Substitutions in a minibinder against a pyridoxamine 5'-phosphate oxidase family protein

A loop methionine sits at the heart of this site, offering both a flexible nonpolar side chain and a backbone that can hydrogen bond. It belongs to the target, a pyridoxamine 5'-phosphate oxidase family protein from an Acidimicrobiia bacterium. All structures and binding changes here come from a model's assessment of each variant's interface, not from measurement.

Target sequence: MTSWTTFATEAPRMAQRARDRFTHHKHVLLATLRANGSPRISGIELWFWEDDAWLGMMPNSAKGTDLDRDPRFELHSAPTDLDLQEPDARIRGRAIRIEEEATIAEFAATLPHPAPTSGEMALYRIELAGAVLVSVEGDQLVIETWRPGSPSHRQSRR

Starting minibinder, 65 residues: GIDFEKLTLYELFRLYIKLYNKYKEKHPDADEDSTEADSEDDRLYIKLRNYLKEKYPDFFISYLN

In silico complex, binder last:
């Protein structure tokens, strides 16, 4: 598991394209695990702050309760380009709960709406196990993958 | 009753968290579409949830749901 900064160091072009997709629309799709192991999909905003990636939500939300029980997640960019001229992006890993009140307050102050106090936000830092970009280039489907400690791999098919 | 139009977003947010926690304690299996209402606080929660979904949909999706 590693930080977004390490992803950007090991695969800079891929990380920039993924960041562009995750920030192009306000909401992206978050997959978490319910108590019985079944999937949950919810909307969320992925934030980039201090060279890391973050999730913020109200305390005791369903998605936050899932992550507190099992920190494994996957995020998918907003699927708004059916022709994949801009890539679909996915990242997976663990969302690590941050409980330091000063950090929560500092993060909350960056939000574009009236920020809740630190006691009124659950904050998670993203740790990455992998990333995928899928796009169409000409008549080919292009799949680019990355895992921590390696450069990205690119493959194409019709 | 309470006139939500007179409250700031922060006041609505704090009210929502309070009512949500109370509702979830009574209805632990409830989801965001649940309409079960056994009390005035349950009815107020449902009204506020619907108000926030309509008035502040982005905030509701990202932070409250």
């Amino acid at each position: 598991m590693t930080s977004w900064t390490t992803f950007a160091t090991e695969a800079p072009r891929m990380a920039q394209r993924a960041r562009d997709r995750f920030t192009h629309h306000k909401h992206v799709l978050l997959a978490t695990l319910r108590a019985n192991g079944s999937p949950r999909i919810s909307g969320i905003e992925l934030w980039f702050w201090e060279d890391d990636a973050w999730l913020g939500m109200m305390p005791n939300s369903a998605k936050g309760t899932d992550l507190d029980r099992d920190p494994r997640f996957e995020l998918h960019s907003a699927p708004t380009d059916l022709d994949l001229q801009e890539p679909d992006a996915r990242i997976r890993g663990r969302a690590i709960r941050i409980e330091e009140e000063a950090t929560i307050a500092e993060f909350a102050a960056t939000l574009p709406h009236p920020a809740p106090t630190s006691g009124e936000m659950a904050l998670y830092r993203i740790e990455l196990a992998g990333a995928v970009l899928v796009s169409v280039e000409g008549d080919q489907l292009v799949i680019e993958t990355w895992r921590p400690g390696s450069p990205s791999h690119r493959q194409s098919r019709r | 009753g309470i006139d939500f139009e007179k409250l700031t977003l922060y006041e609505l947010f704090r009210l929502y968290i309070k009512l949500y926690n109370k509702y979830k304690e009574k209805h632990p299996d409830a989801d965001e579409d649940s309409t079960e209402a056994d009390s005035e606080d349950d009815r107020l929660y449902i009204k506020l949830r619907n108000y926030l979904k309509e008035k502040y949909p982005d905030f509701f999706i990202s932070y409250l749901n």

The methionine is target M58. Binder Y16, I17 and Y20 meet it from helix 1, and Y63 and L64 from helix 3. Helix 1 also reaches target N60, P116 and E120, while helix 3 extends to target K26, H27 and K63. Each candidate is made from the baseline, the best design so far, and compared with it. Substitutions always refer to the binder.

Candidate 1 combines R14K in helix 1 with D31E in a loop, and predicted affinity rises. Lysine keeps arginine's salt bridge to target E120. Glutamate, one methylene longer than the unengaged aspartate, reaches target R34. Binder E32 also gains target R40 and A62, and binder Y20 gains target S61. The added reach is a plausible cause, though neither substitution is isolated. Both enter the baseline.

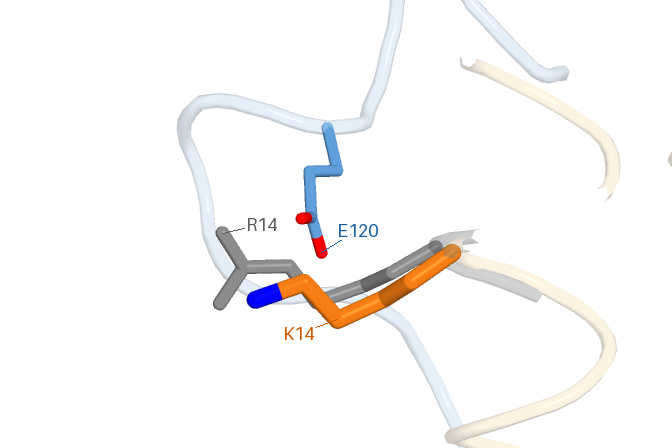
R14K beside target E120, with the old side chain gray, the new one orange and the target blue. Here and below, any dashes link polar atoms that lie close in one sampled model; the text goes by what most predictions agree on, which may be fewer bonds.

Candidate 2, E31K, is strongly disfavored by the calculation. The loop glutamate pairs with target R34, whereas the lysine variant cannot be placed reliably on the target. A positive charge facing arginines is probably repelled.

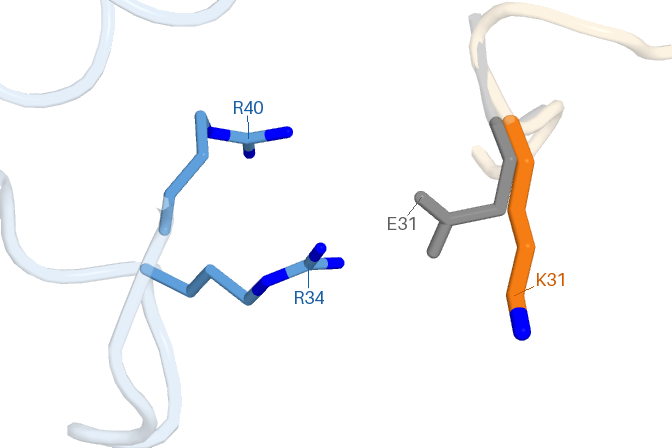
E31K laid onto the baseline pose, with target R34 and R40.

Candidate 3 makes Y10F in helix 1 and is predicted to weaken binding. Removing the hydroxyl removes a hydrogen bond to target E120. The ring rests against target P114 instead, which apparently does not compensate.

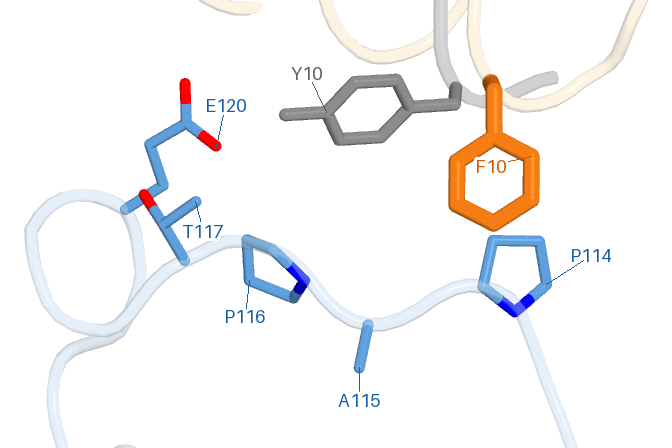
Y10F with target P114, P116 and E120.

Candidate 4, E32P in the loop, is predicted to be helpful and becomes the baseline. Proline gives up the salt bridge to target R40 but stays against target A62. Binder E31 now pairs with both target R34 and R40, and binder I17 gains target E120. Proline's restricted backbone may hold the neighboring glutamate where it can serve both arginines.

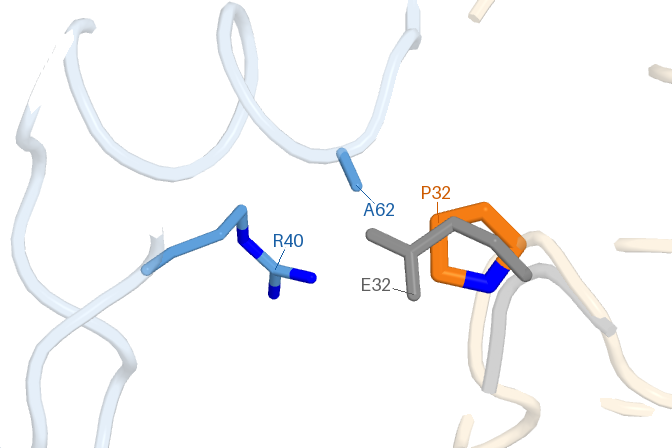
E32P with target R40 and A62.

With E31I, candidate 5, predicted affinity falls sharply. Isoleucine cannot form the salt bridges to target R34 and R40 and finds no lasting partner. Binder P32 also leaves target A62, and binder I17 leaves target E120. Since even a neutral replacement is costly, glutamate appears to act as an anchor for the loop.

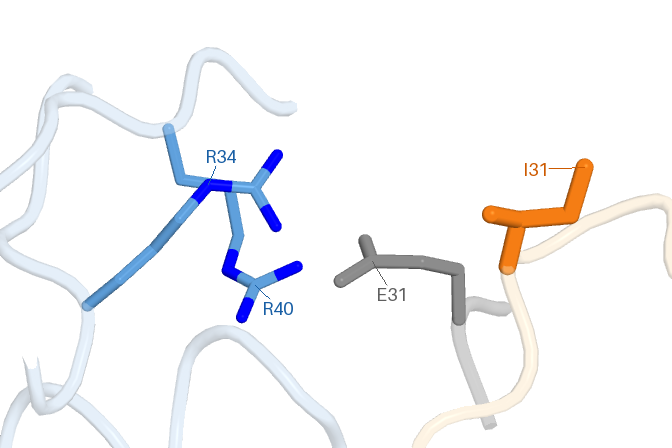
E31I with target R34 and R40.

Candidate 6 carries K14V in helix 1 and is expected to be a much weaker binder. Lysine's salt bridge to target E120 is impossible for valine, and no dependable complex emerges. Valine's branching near the backbone also suits helices poorly, which may add to the loss.

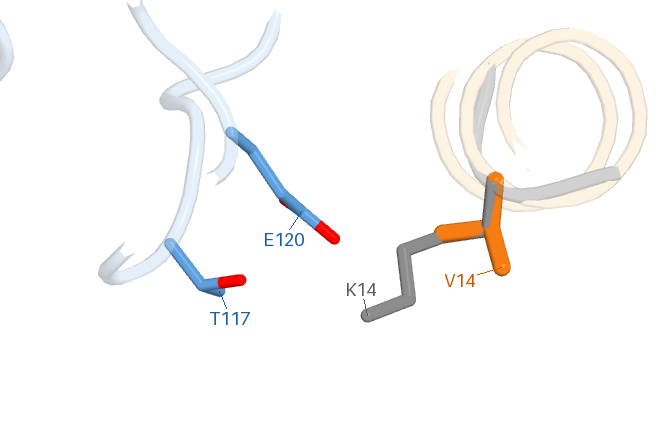
K14V laid onto the baseline pose, with target T117 and E120.

Candidate 7 joins Y10W in helix 1 to S62F and Y63L in helix 3, a set predicted to be very harmful. In the baseline, binder Y10 touches target P114, binder S62 meets target I44 and K63, and binder Y63 nestles among target G56, M57, M58, H113 and M121. The variant's placement is uncertain. Crowding by larger rings or loss of the tyrosine's fit could each contribute.

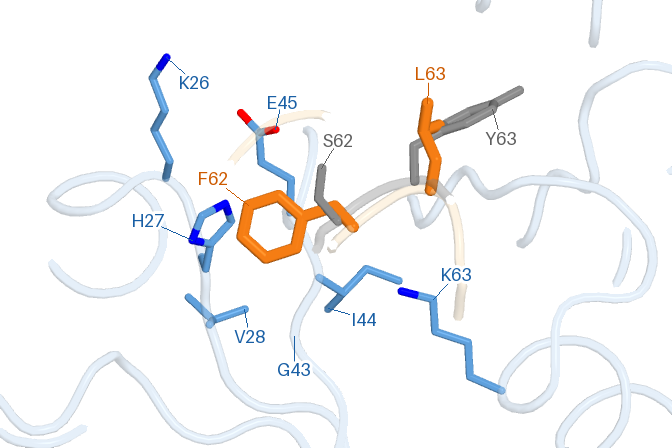
S62F and Y63L laid onto the baseline pose, with target H27, I44 and K63.

Candidate 8 brings N21E, E31Y and D58I, and predicted affinity falls steeply. These replace helix 1's hydrogen bond partner for target N60, the loop's partner for target R34 and R40, and helix 3's partner for target K26 and H27. No trustworthy arrangement results. Losing binder E31 could be enough, judging by earlier candidates, but the effects are not separated.

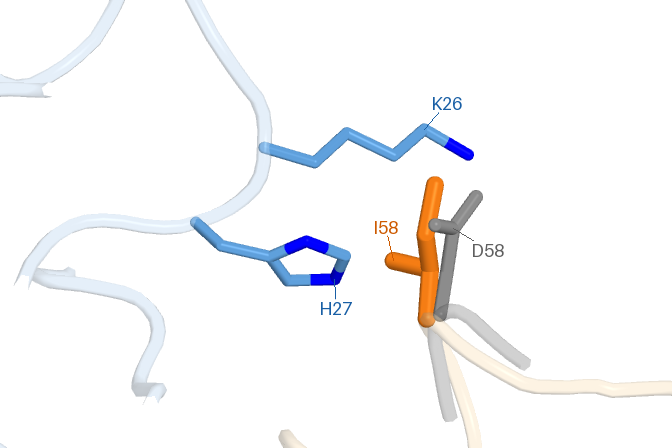
D58I laid onto the baseline pose, with target K26 and H27.

Candidate 9, with E31D, P32E and Y63F, is disfavored by the calculation. The loop, back at its starting sequence, lets go of target R34, R40 and A62. Phenylalanine retains most of tyrosine's packing and its backbone bond to target M58, but loses target H113 and the hydrogen bond to the target E120 backbone. Either region could account for the decline.

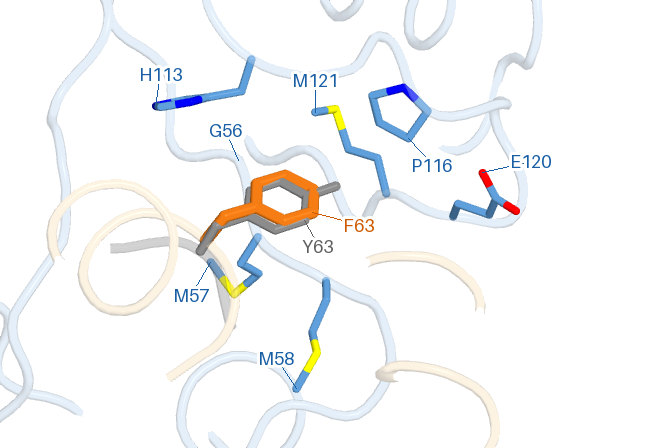
Y63F with target M57, M58, H113, E120 and M121.

Candidate 10 changes helix 1 through F13A, I17R and N21R and is predicted to weaken binding greatly. The original residues cover target P116, E120 and M58 and hydrogen bond to target N60, while the variant has no convincing position. Stripping a ring and adding long, charged side chains likely spoils a largely nonpolar face.

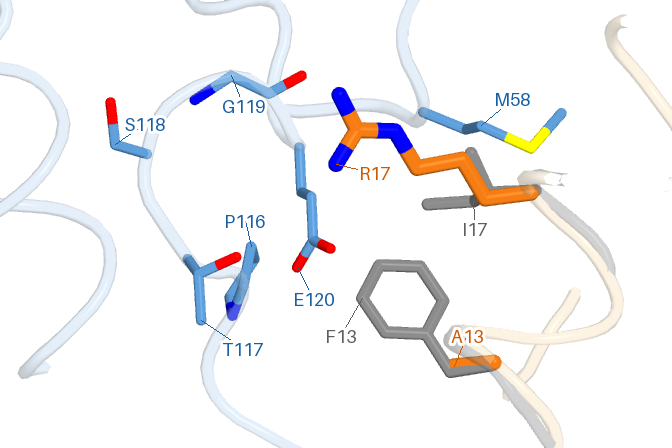
F13A and I17R laid onto the baseline pose, with target M58, P116 and E120.

P32A, I61L and S62N make candidate 11, which is expected to be a far weaker binder. Beforehand, the loop proline touches target A62, and the helix 3 pair fits against target H27, G43 and I44, with backbone hydrogen bonds to target K63. The new complex is too uncertain to read. A looser loop or altered side chain shapes may be responsible.

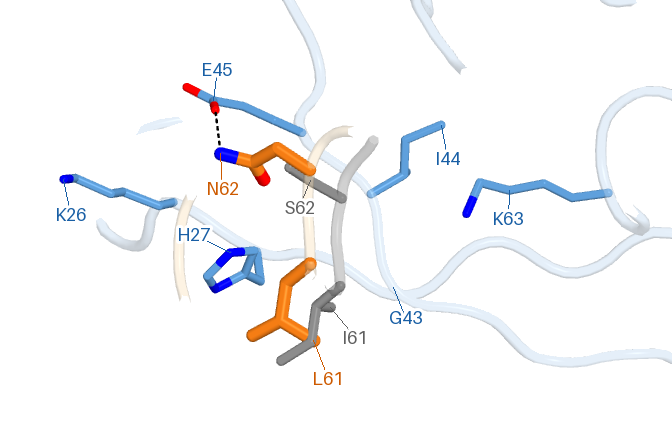
I61L and S62N with target H27, G43, I44 and K63.

Candidate 12, Y20D in helix 1, is predicted to be very harmful. Tyrosine spans target M58, N60 and S61 and hydrogen bonds to the N60 backbone, whereas aspartate only grazes M58 and N60. Binder K24 picks up a bond to that backbone, but binder P32 loses target A62. A short, charged group seems a poor cover for this surface.

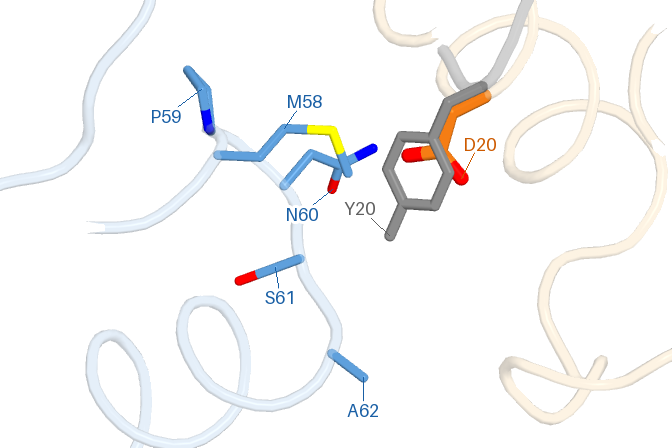
Y20D with target M58, N60, S61 and A62.

Candidate 13, D58N in helix 3, leaves predicted affinity about the same and is not carried forward. Asparagine still touches target K26 but loses the salt bridge to it, along with the packing and hydrogen bonds to target H27. The contacts do not explain this tolerance, though polar bonds often gain little over bonds to water.

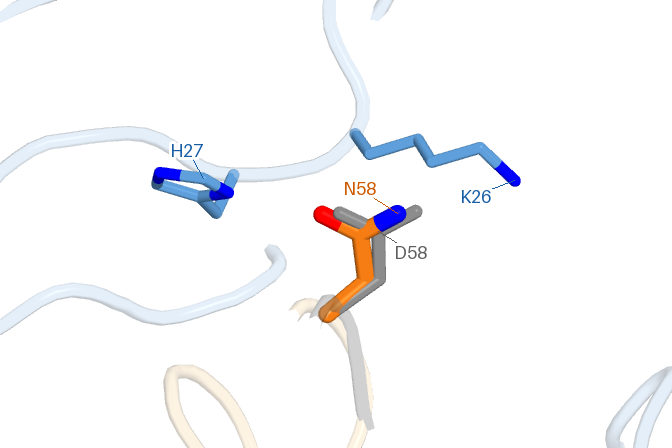
D58N with target K26 and H27.

Candidate 14 pairs F13E with Y20M and is heavily disfavored by the calculation. Helix 1 loses one ring from target P116 and E120 and another from target M58, N60 and S61, and no reliable binding mode remains. Repulsion between the new glutamate and target E120 is plausible, but cannot be separated from lost packing.

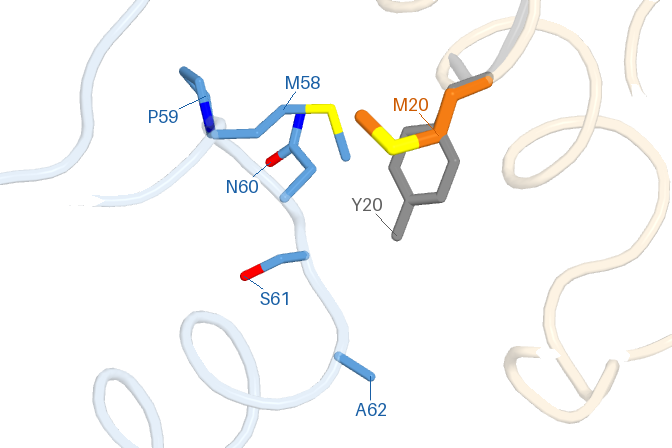
Y20M laid onto the baseline pose, with target M58, N60 and S61.

For candidate 15, K14Y, predicted affinity falls a long way. Tyrosine cannot replace the salt bridge to target E120, and the binder's position becomes doubtful. A large neutral residue fares like the small valine, suggesting that charge matters more than size here.

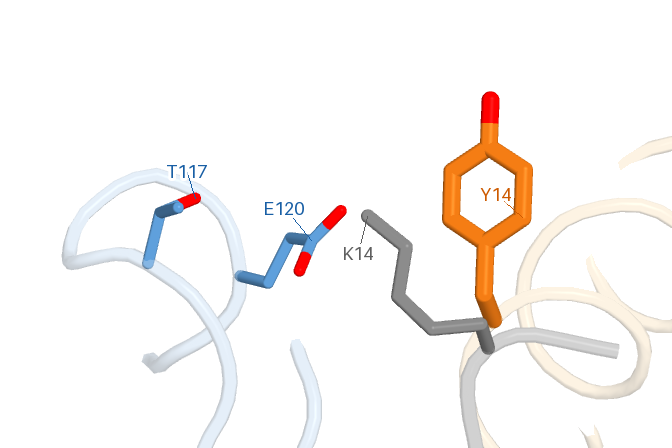
K14Y with target T117 and E120.

Candidate 16, Y20V, is expected to be a weaker binder. Valine keeps target M58 but loses target N60 and S61, while binder K24 moves in to touch N60 and hydrogen bond to its backbone. The cost is smaller than with aspartate, perhaps because some nonpolar packing survives.

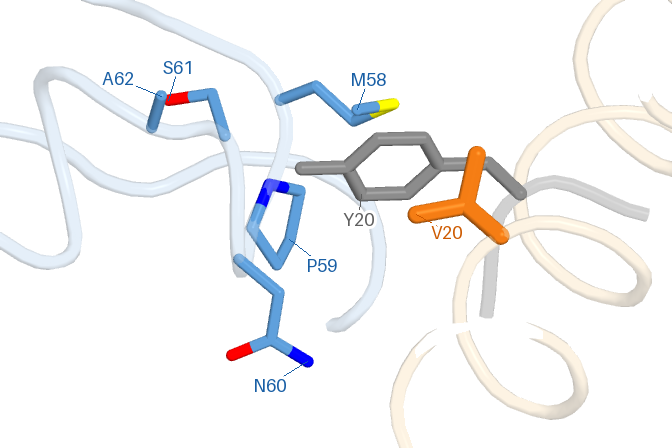
Y20V with target M58, N60 and S61.

Candidate 17, I17M in helix 1, is predicted to strengthen binding and becomes the baseline. Methionine touches target M58 and E120 just as isoleucine does, and binder Y10 gains packing against E120. The contacts explain little, but an unbranched side chain may fit more easily and better support the helix.

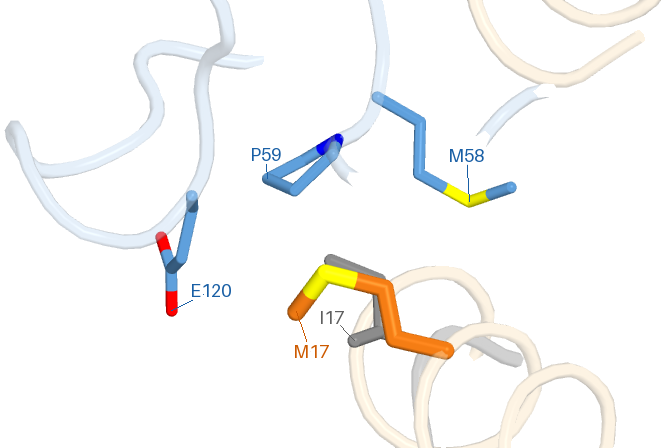
I17M with target M58, P59 and E120.

Candidate 18 contains Y20T, K24T and Y63V, which together are predicted to weaken binding severely. Binder K24 has no persistent partner in the baseline, but both tyrosines lie against target M58 and hydrogen bond to the target backbone. The variant cannot be positioned with confidence. Short, branched side chains probably cannot span what the rings cover.

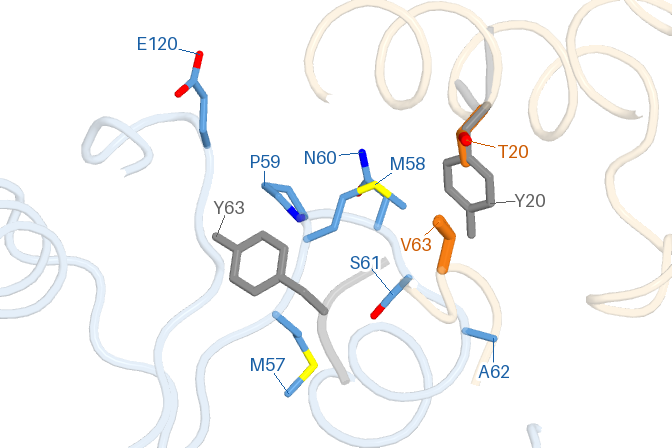
Y20T and Y63V laid onto the baseline pose, with target M58, N60 and E120.

Candidate 19 combines M17F and Y20H in helix 1 with F59Y in helix 3, and is favored by the calculation. Phenylalanine keeps target M58 and E120 and adds P59. Histidine loses target S61 but preserves the packing on M58 and N60 and the bond to the N60 backbone. Binder Y59 meets target H113, where its predecessor has no steady contact, and binder K24 engages target N60. Broader coverage may explain the gain, though no single substitution can be credited. All three are kept.

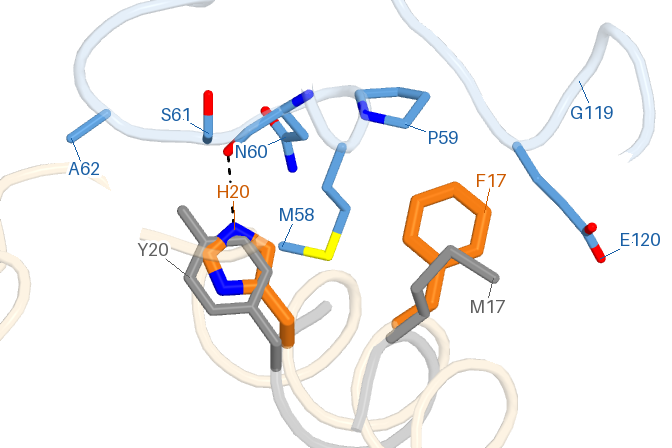
M17F and Y20H with target M58, P59, N60 and E120.

Candidate 19 is the best design overall, carrying R14K, I17F, Y20H, D31E, E32P and F59Y relative to the start. It is expected to be a far stronger binder than the starting design, and its interface is predicted with confidence.

Final sequence: GIDFEKLTLYELFKLYFKLHNKYKEKHPDAEPDSTEADSEDDRLYIKLRNYLKEKYPDYFISYLN

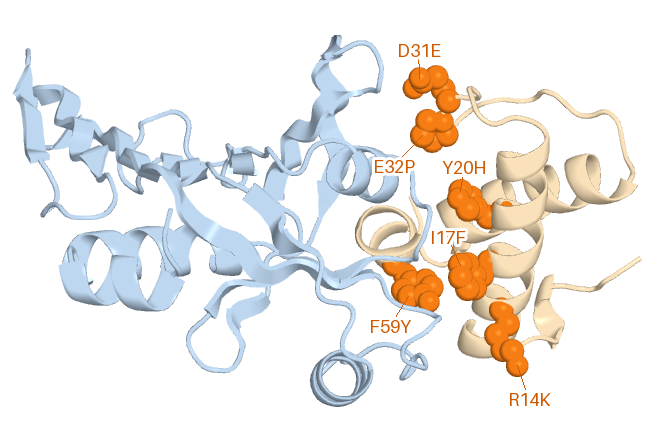
The final complex, with the target pale blue, the binder pale orange and side chains that differ from the start as orange spheres.

The predictions favor a binder that surrounds target M58 with rings, here binder F13, Y16, F17, H20 and Y63. Binder position 17 suits a sizable nonpolar side chain, and position 20 a ring that can also hydrogen bond to the target N60 backbone. Tyrosine is preferred to phenylalanine at binder position 10, near target E120. In helix 3, binder I61, S62 and Y63 combine close packing with backbone hydrogen bonds, although they are only ever changed in groups.

The calculation also favors glutamate at binder position 31, facing target R34 and R40, with proline beside it. It prefers a positive residue at binder position 14, even though K14 shows no steady contact in the final complex, while the charge at position 58 appears dispensable. The changes to avoid, by these predictions, are a nonpolar or positive residue at 31, a neutral one at 14, a short or acidic one at 20, and combinations that strip rings from the face around target M58.